# Side chains at the interface of a YbjN minibinder

The target is a YbjN domain-containing protein from Pseudomonadota.

Target sequence: MTNLASEDPVAALHNPLDLLEQLVAEQDWAYDRISDDEVSAVVPGSWCEYQLRFFWREEESVLQVACAFDMRVPDAKRGVIYETLGLINERMWMGHFELWSEDGTVLFRHASFLDEDVSGMSLNHAELLIQCAISECERLYPVFQFVLWAGKKPGEALESALLETAGEA

Starting minibinder: SEATKRKQAQVILEFMRYVLERSKESGKPAEFMLFIKRKELSAAVDPDGNVTNVEMDPELREVYDAALAQFKAEQ

Co-folded model of the target and the binder:
Amino acid sequence: MTNLASEDPVAALHNPLDLLEQLVAEQDWAYDRISDDEVSAVVPGSWCEYQLRFFWREEESVLQVACAFDMRVPDAKRGVIYETLGLINERMWMGHFELWSEDGTVLFRHASFLDEDVSGMSLNHAELLIQCAISECERLYPVFQFVLWAGKKPGEALESALLETAGEA
Amino acid sequence: SEATKRKQAQVILEFMRYVLERSKESGKPAEFMLFIKRKELSAAVDPDGNVTNVEMDPELREVYDAALAQFKAEQ
Repeated sequence: MTNLASEDPVAALHNPLDLLEQLVAEQDWAYDRISDDEVSAVVPGSWCEYQLRFFWREEESVLQVACAFDMRVPDAKRGVIYETLGLINERMWMGHFELWSEDGTVLFRHASFLDEDVSGMSLNHAELLIQCAISECERLYPVFQFVLWAGKKPGEALESALLETAGEA
Repeated sequence: SEATKRKQAQVILEFMRYVLERSKESGKPAEFMLFIKRKELSAAVDPDGNVTNVEMDPELREVYDAALAQFKAEQ
């Protein structure tokens, strides 16, 4: 087990947002390094431009990703969306979707501890994190559209999405 | 991209399929709406599978036409 003293200078110098910013820049996405603790990017997707944000809490070594849709859930539809979220999240193996009650925004969110030694977050970890957040948003965005604008029941909408995912090669 | 357009058309087709089912159950046209990159598409489908009352942003024409062609082939 690594001694706490052996983690000090190299781990502190390797902010994971530096690597994430580099990866976002390589995608030619519009982005902004807002601070040492935050990167924001606009990701062109199949359904909307996703607002992809990374937050770094250095003291806790926690990295958080949020990937928000462009939709705002009307107050009258909040209940059916909460049901939809419950069914979606029960099946998710990483992260979750949520509805922000203040403005009706739907987003994917995930947080993880980075157990950094001397090298910081790996390239593979950063690539998977970006890819997973976007992929989950791409997969589930239509489910919310079916519920909101076609009146499909949440279970039915999710079942259709699961069948389409299983059929994709 | 072409793969993106295929995904978009497939979702439009699934809306048409679902709304056709609703229309057959009710005996009346049923409506849907969806948004792709903030661009609206809305339409109605009657129990016979006719797509009517179509309103769409012109940028959605290509993916709509692809979905409609497949939908008609299924009828």

Every structure and outcome here is a computed prediction, not a laboratory measurement.

## The middle of the binder's first helix

Round 1 makes the swap F15M in the binder's first helix, where F15 touches target Q145, F146 and A150. Predicted binding is stronger, and this becomes the running best. M15 touches the same residues, so its flexible chain may simply fit them better than a rigid ring. The gain comes despite a lost salt bridge between binder R38 and target D70.

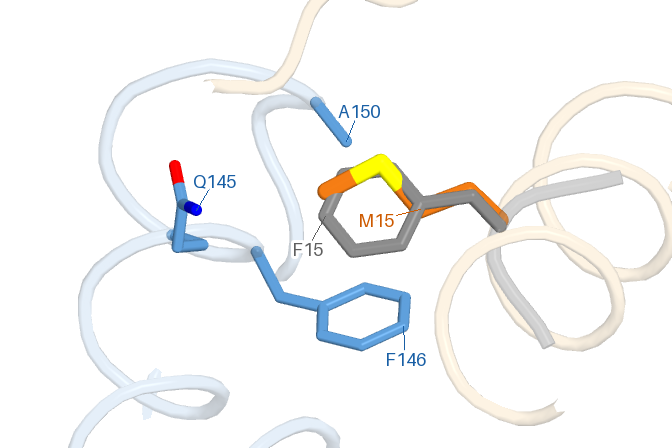
F15M beside target Q145, F146 and A150, with the old side chain gray, the new one orange and target residues blue. Each close-up shows one of several predicted models, with close polar atoms joined by dashes; a bond that most other predictions lack is treated as absent in the text.

Round 2 tries V11L+E14R. Binder V11 rests against target W47, P142 and F146, while E14 touches target F146 and the like-charged E164. The design ranks better, and both swaps carry forward. The new side chains keep those partners, and binder F35 gains a backbone hydrogen bond to target Y141. Leucine may fill the hydrophobic patch more fully, and arginine probably relieves repulsion, but their contributions cannot be separated.

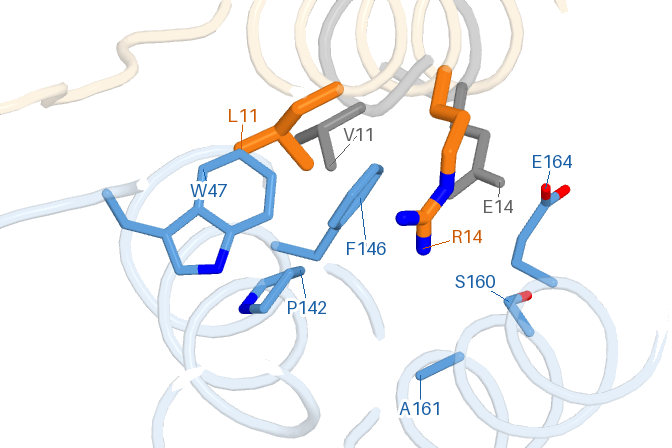
V11L+E14R with target W47, P142, F146 and E164.

## The binder's strand and loop, and the helix beside them

Round 3 combines Y18N+K37Y. The binder's helical Y18 lies against target F146, A150 and K152, and its loop residue K37 hydrogen-bonds to the backbones of target G45 and W47. Predicted affinity falls sharply, so the pair is dropped. The binder cannot be placed reliably, leaving no new contacts to interpret. Losing the broad ring at position 18 is one possible cause.

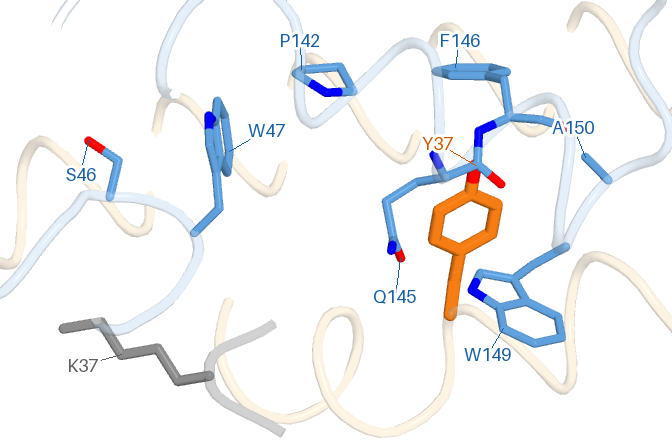
K37Y, with the variant laid onto the earlier design's pose, shown with target S46 and W47.

Round 4 makes M33Y in the binder's first strand. M33 leans on target W149 and shares a backbone-to-backbone hydrogen bond with it. The variant ranks far worse and is set aside. Y33 still touches W149, but that bond gives way to a backbone hydrogen bond to target Q145. The bulky ring may pull the strand out of its preferred alignment.

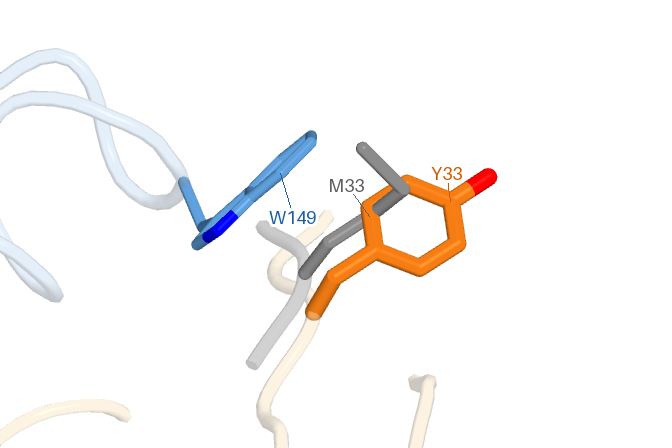
M33Y next to target W149.

Round 5 tries M33Q+K37Y+R38K. In the running best, M33 pairs with target W149, K37 bonds to target G45 and W47, and R38 forms a salt bridge with target D70. The result is expected to be a stronger binder and becomes the running best. Q33 preserves the backbone bond, and K38 the salt bridge. Y37 keeps the old hydrogen bonds, adds one to the backbone of target C48, and lies along target G45, W47, C48 and E49. That wider footprint is a plausible source of the gain, though no swap is isolated. Since K37Y is tolerated here, Y18N becomes the likelier culprit in round 3.

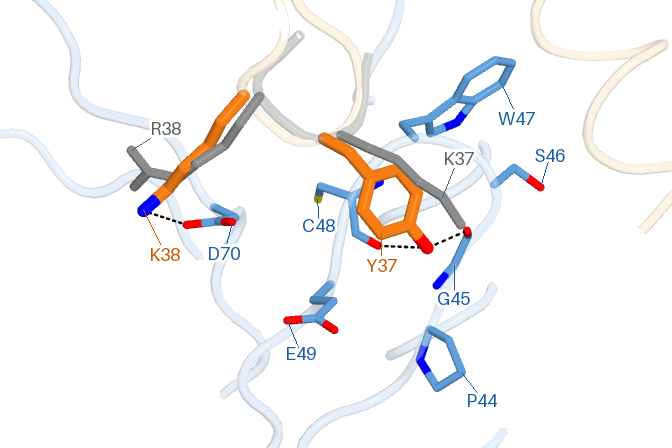
K37Y+R38K with target G45, W47, C48, E49 and D70.

## The target surface around F146 and K152

Round 6 makes M15H+Y18E. Both old residues touch target F146 and A150, with M15 also reaching target Q145 and Y18 reaching target K152. Predicted binding is much weaker, and neither swap is kept. H15 contacts only F146, while E18 forms a salt bridge with K152 but leaves A150. Binder Q33 also loses its backbone bond to target W149. Polar side chains probably cover this largely nonpolar patch poorly.

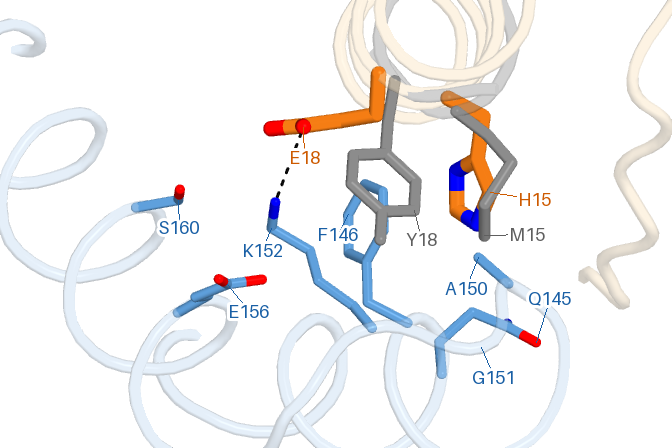
M15H+Y18E with target Q145, F146, A150 and K152.

Round 7 tests Y18E alone, replacing the ring that spans target F146, A150 and K152. It is far inferior by the score and is discarded. E18 again forms the salt bridge with K152, but touches neither F146 nor A150. This swap is enough for a large loss, which suggests that an exposed charge pair cannot replace the tyrosine's packing.

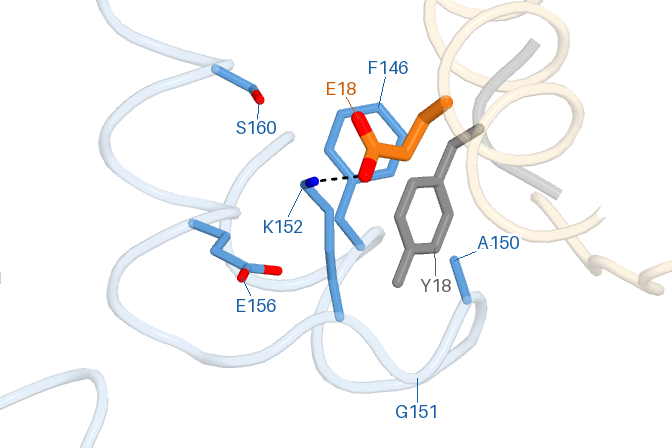
Y18E beside target F146, A150 and K152.

## Rings and charges across the interface

Round 8 combines R14M+F35Y+Y37T. Binder R14 touches target F146 and E164, and Y37 covers the target stretch from G45 to E49. Binder F35 meets target W149 and makes backbone hydrogen bonds to target Y141 and Q145. The design ranks far worse, so the running best stands. M14 keeps its neighbors, Y35 loses the Y141 bond, and T37 retains only the backbone bond with target W47. The shrunken loop contact is a likely cause, although any of the swaps could contribute.

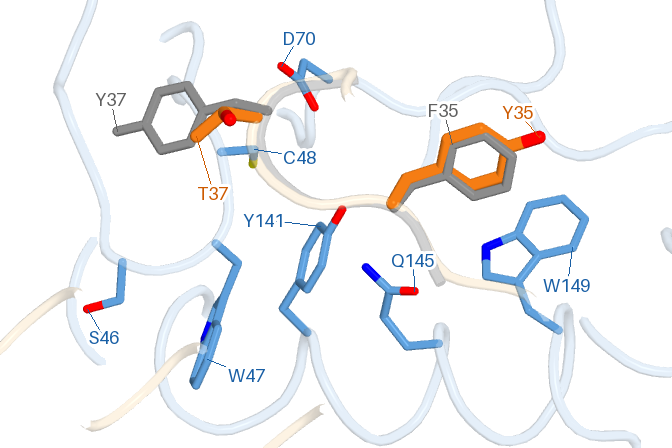
F35Y+Y37T with target W47, C48, Y141, Q145 and W149.

Round 9 tries K7M+K38F. Binder K7 lies against target S46 and W47 and forms a salt bridge with target E138, while K38 forms one with target D70. Predicted affinity falls steeply, and the lysines stay. M7 still touches S46 and W47, and F38 still touches D70, but both salt bridges vanish. Nonpolar contact seems a poor substitute for positive charge at one or both sites.

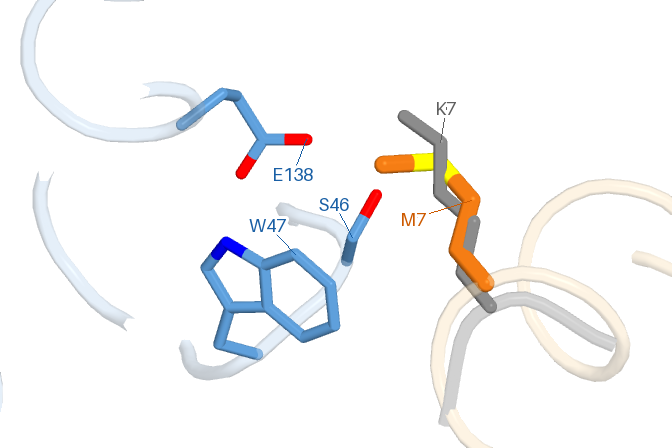
K7M with target S46, W47 and E138.

Round 10 makes Y18R+V19I+F35L. Binder Y18 covers target F146, A150 and K152, V19 only grazes A150, and F35 engages target Y141, Q145 and W149. The variant is expected to be a much weaker binder and is dropped. R18 hydrogen-bonds to target S160, but leaves F146 and A150 and puts positive charge beside K152. I19 remains peripheral, and L35 loses the Y141 bond. Lost packing and repulsion may outweigh a new salt bridge between binder R22 and target E156.

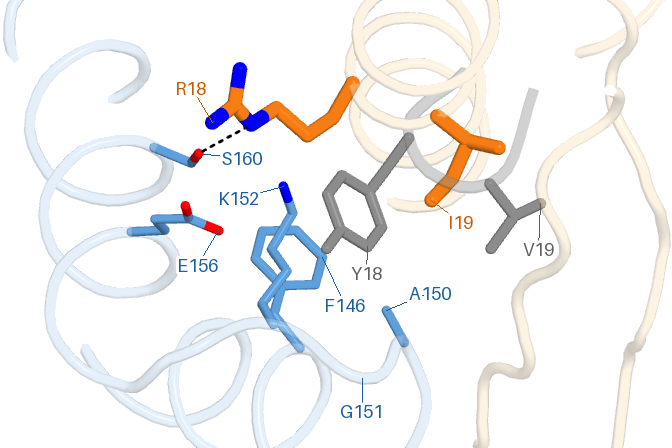
Y18R+V19I with target F146, A150, K152 and S160.

## Beside target Q145 and E164

Round 11 makes L34F in the binder's strand, where L34 touches target Q145. Predicted binding is about the same, and leucine is retained. F34 also touches Q145, so the ring appears to fit without finding anything more to grip.

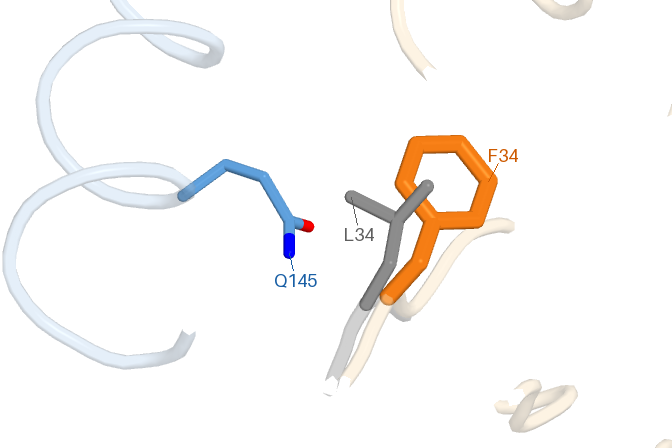
L34F next to target Q145.

Round 12 tries R14K, changing the arginine that lies against target F146 and E164. The two designs rank about level, and R14 stays. K14 gives up F146 but forms a salt bridge with E164, changes that may roughly cancel.

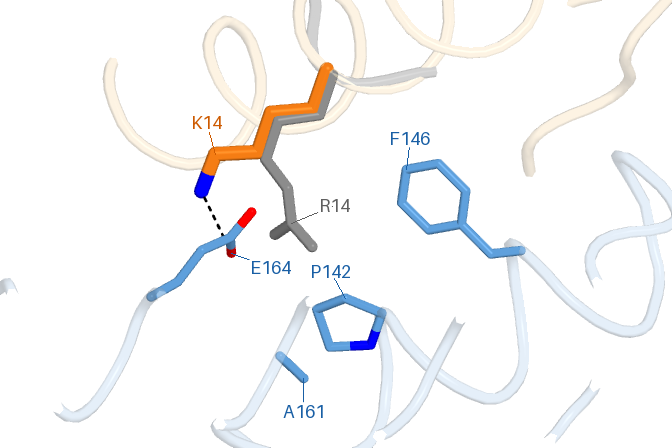
R14K with target F146, A161 and E164.

## The binder's helix and its other contact points

Round 13 pairs Y18W+Y37V. Binder Y18 sits on target F146, A150 and K152, while Y37 both covers and hydrogen-bonds to the segment around target W47. The pair is far inferior by the score and is not kept. No dependable binding arrangement emerges, so contacts cannot explain the loss. Valine is probably too short to do the work of Y37, which leaves the effect of tryptophan at 18 unresolved.

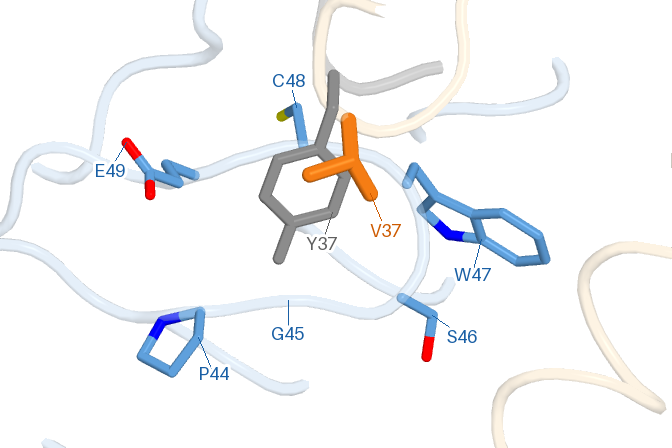
Y37V with target G45, W47, C48 and E49.

Round 14 makes R14N+Y18K+F35L. Binder R14 and Y18 share target F146, and F35 holds the strand against target Y141, Q145 and W149. Predicted binding is far weaker, leaving the running best unchanged. The binder shifts: N14 has no stable partner, K18 hydrogen-bonds to the backbone of target S160, and L35 engages only Q145. Even the distant salt bridge from binder K7 to target E138 breaks. Removing several supports together probably lets the helix slide.

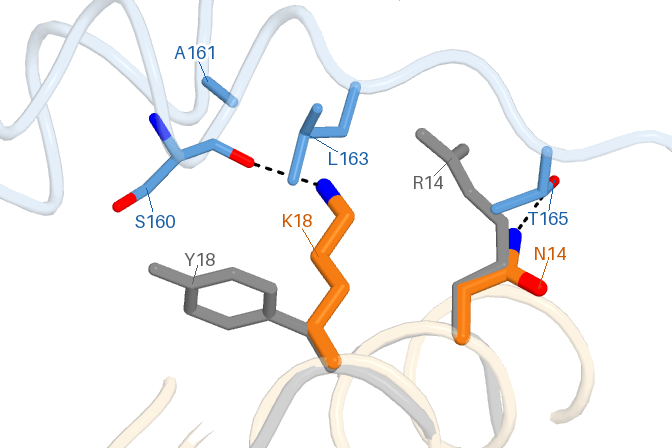
R14N+Y18K, with the old binder laid onto the new pose, shown with target S160, A161, L163 and T165.

Round 15 tries R14K+R22Y+F32Y. Binder R14 touches target F146 and E164, R22 has no consistent contact, and F32 rests on target A150. The design ranks much worse and is set aside. K14 touches F146 and hydrogen-bonds to the backbones of target A161 and L163. Y22 reaches target K152, while Y32 leaves A150 and only brushes target W149. Because R14K alone is neutral, the new tyrosines, or the combination, are the likelier cause. New contacts need not mean a better design.

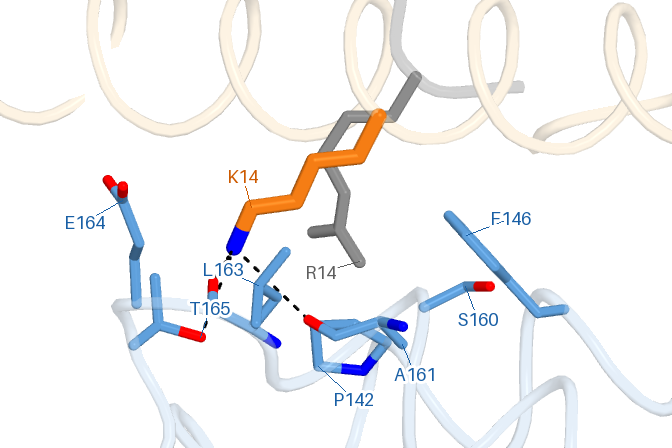
R14K with target F146, A161, L163 and E164.

Round 16 combines M15A+V19L+K38R. Binder M15 spans target Q145, F146 and A150, V19 skims A150, and K38 pairs with target D70. Predicted affinity falls, though less steeply than in the previous round, and the swaps are dropped. A15 reaches only F146, L19 still hardly meets A150, and R38 keeps the salt bridge. Binder Y18 also loses F146 and A150, suggesting that methionine both fills space and helps position the nearby ring.

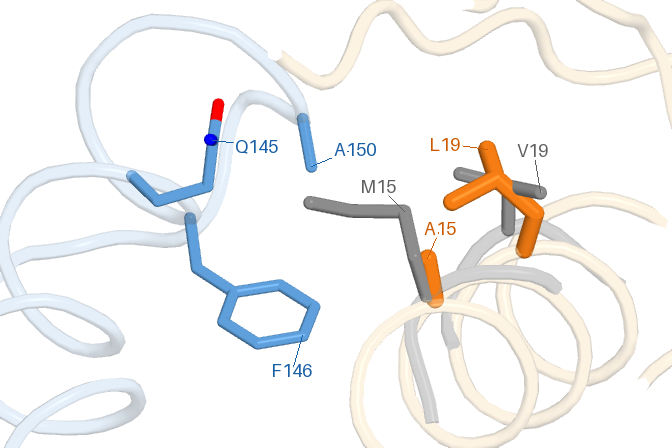
M15A+V19L with target Q145, F146 and A150.

Round 17 makes K7Y+Y37V. Binder K7 touches target S46 and W47 and pairs with target E138, while Y37 lies along target G45, W47, C48 and E49. The variant is expected to be a far weaker binder and is discarded. Its placement is too uncertain to assign contacts. On chemical grounds, losing both a positive charge and the loop's ring may loosen the hold around W47.

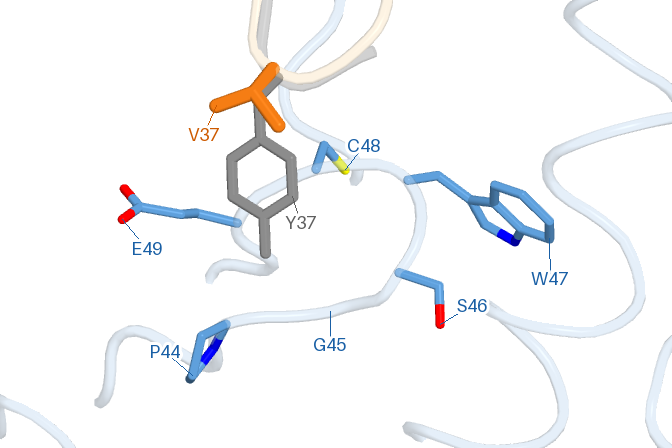
Y37V beside the target segment from P44 to E49.

## The whole interface

The overall best is the design from round 5, which carries V11L+E14R+F15M+M33Q+K37Y+R38K. It ranks far better than the start, and its interface is predicted with confidence.

Final sequence: SEATKRKQAQLILRMMRYVLERSKESGKPAEFQLFIYKKELSAAVDPDGNVTNVEMDPELREVYDAALAQFKAEQ

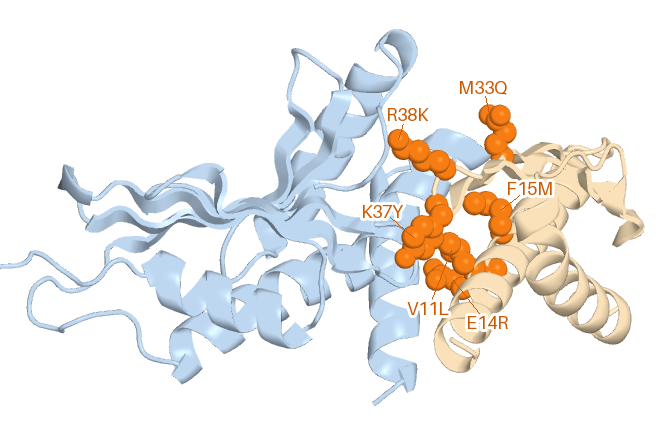
The final complex, with the target pale blue, the binder pale orange and side chains that differ from the start as orange spheres.

The predictions favor a binder helix that covers target W47, P142, F146 and A150 with substantial nonpolar surface: leucine at 11, methionine at 15 and tyrosine at 18. Single swaps support methionine over phenylalanine at 15 and tyrosine over glutamate at 18. Every design lacking Y18 ranks far worse, though most carry other swaps too.

Along the binder's strand and loop, they favor backbone hydrogen bonds from Q33 to target W149, from F35 to target Y141 and Q145, and from Y37 to target W47, with the Y37 ring lying along the neighboring target residues. They also favor positive side chains at binder positions 7, 14 and 38, facing target E138, E164 and D70 respectively. Arginine and lysine do about equally well at 14, as do leucine and phenylalanine at 34.

The clearest things to avoid are tyrosine at binder position 33 and glutamate at 18. Less directly, the combined swaps argue against small or polar residues at 15, short ones at 37, and removing the charges at 7 and 38. On this target, the predictions favor charge pairs that accompany hydrophobic packing over those gained at its expense.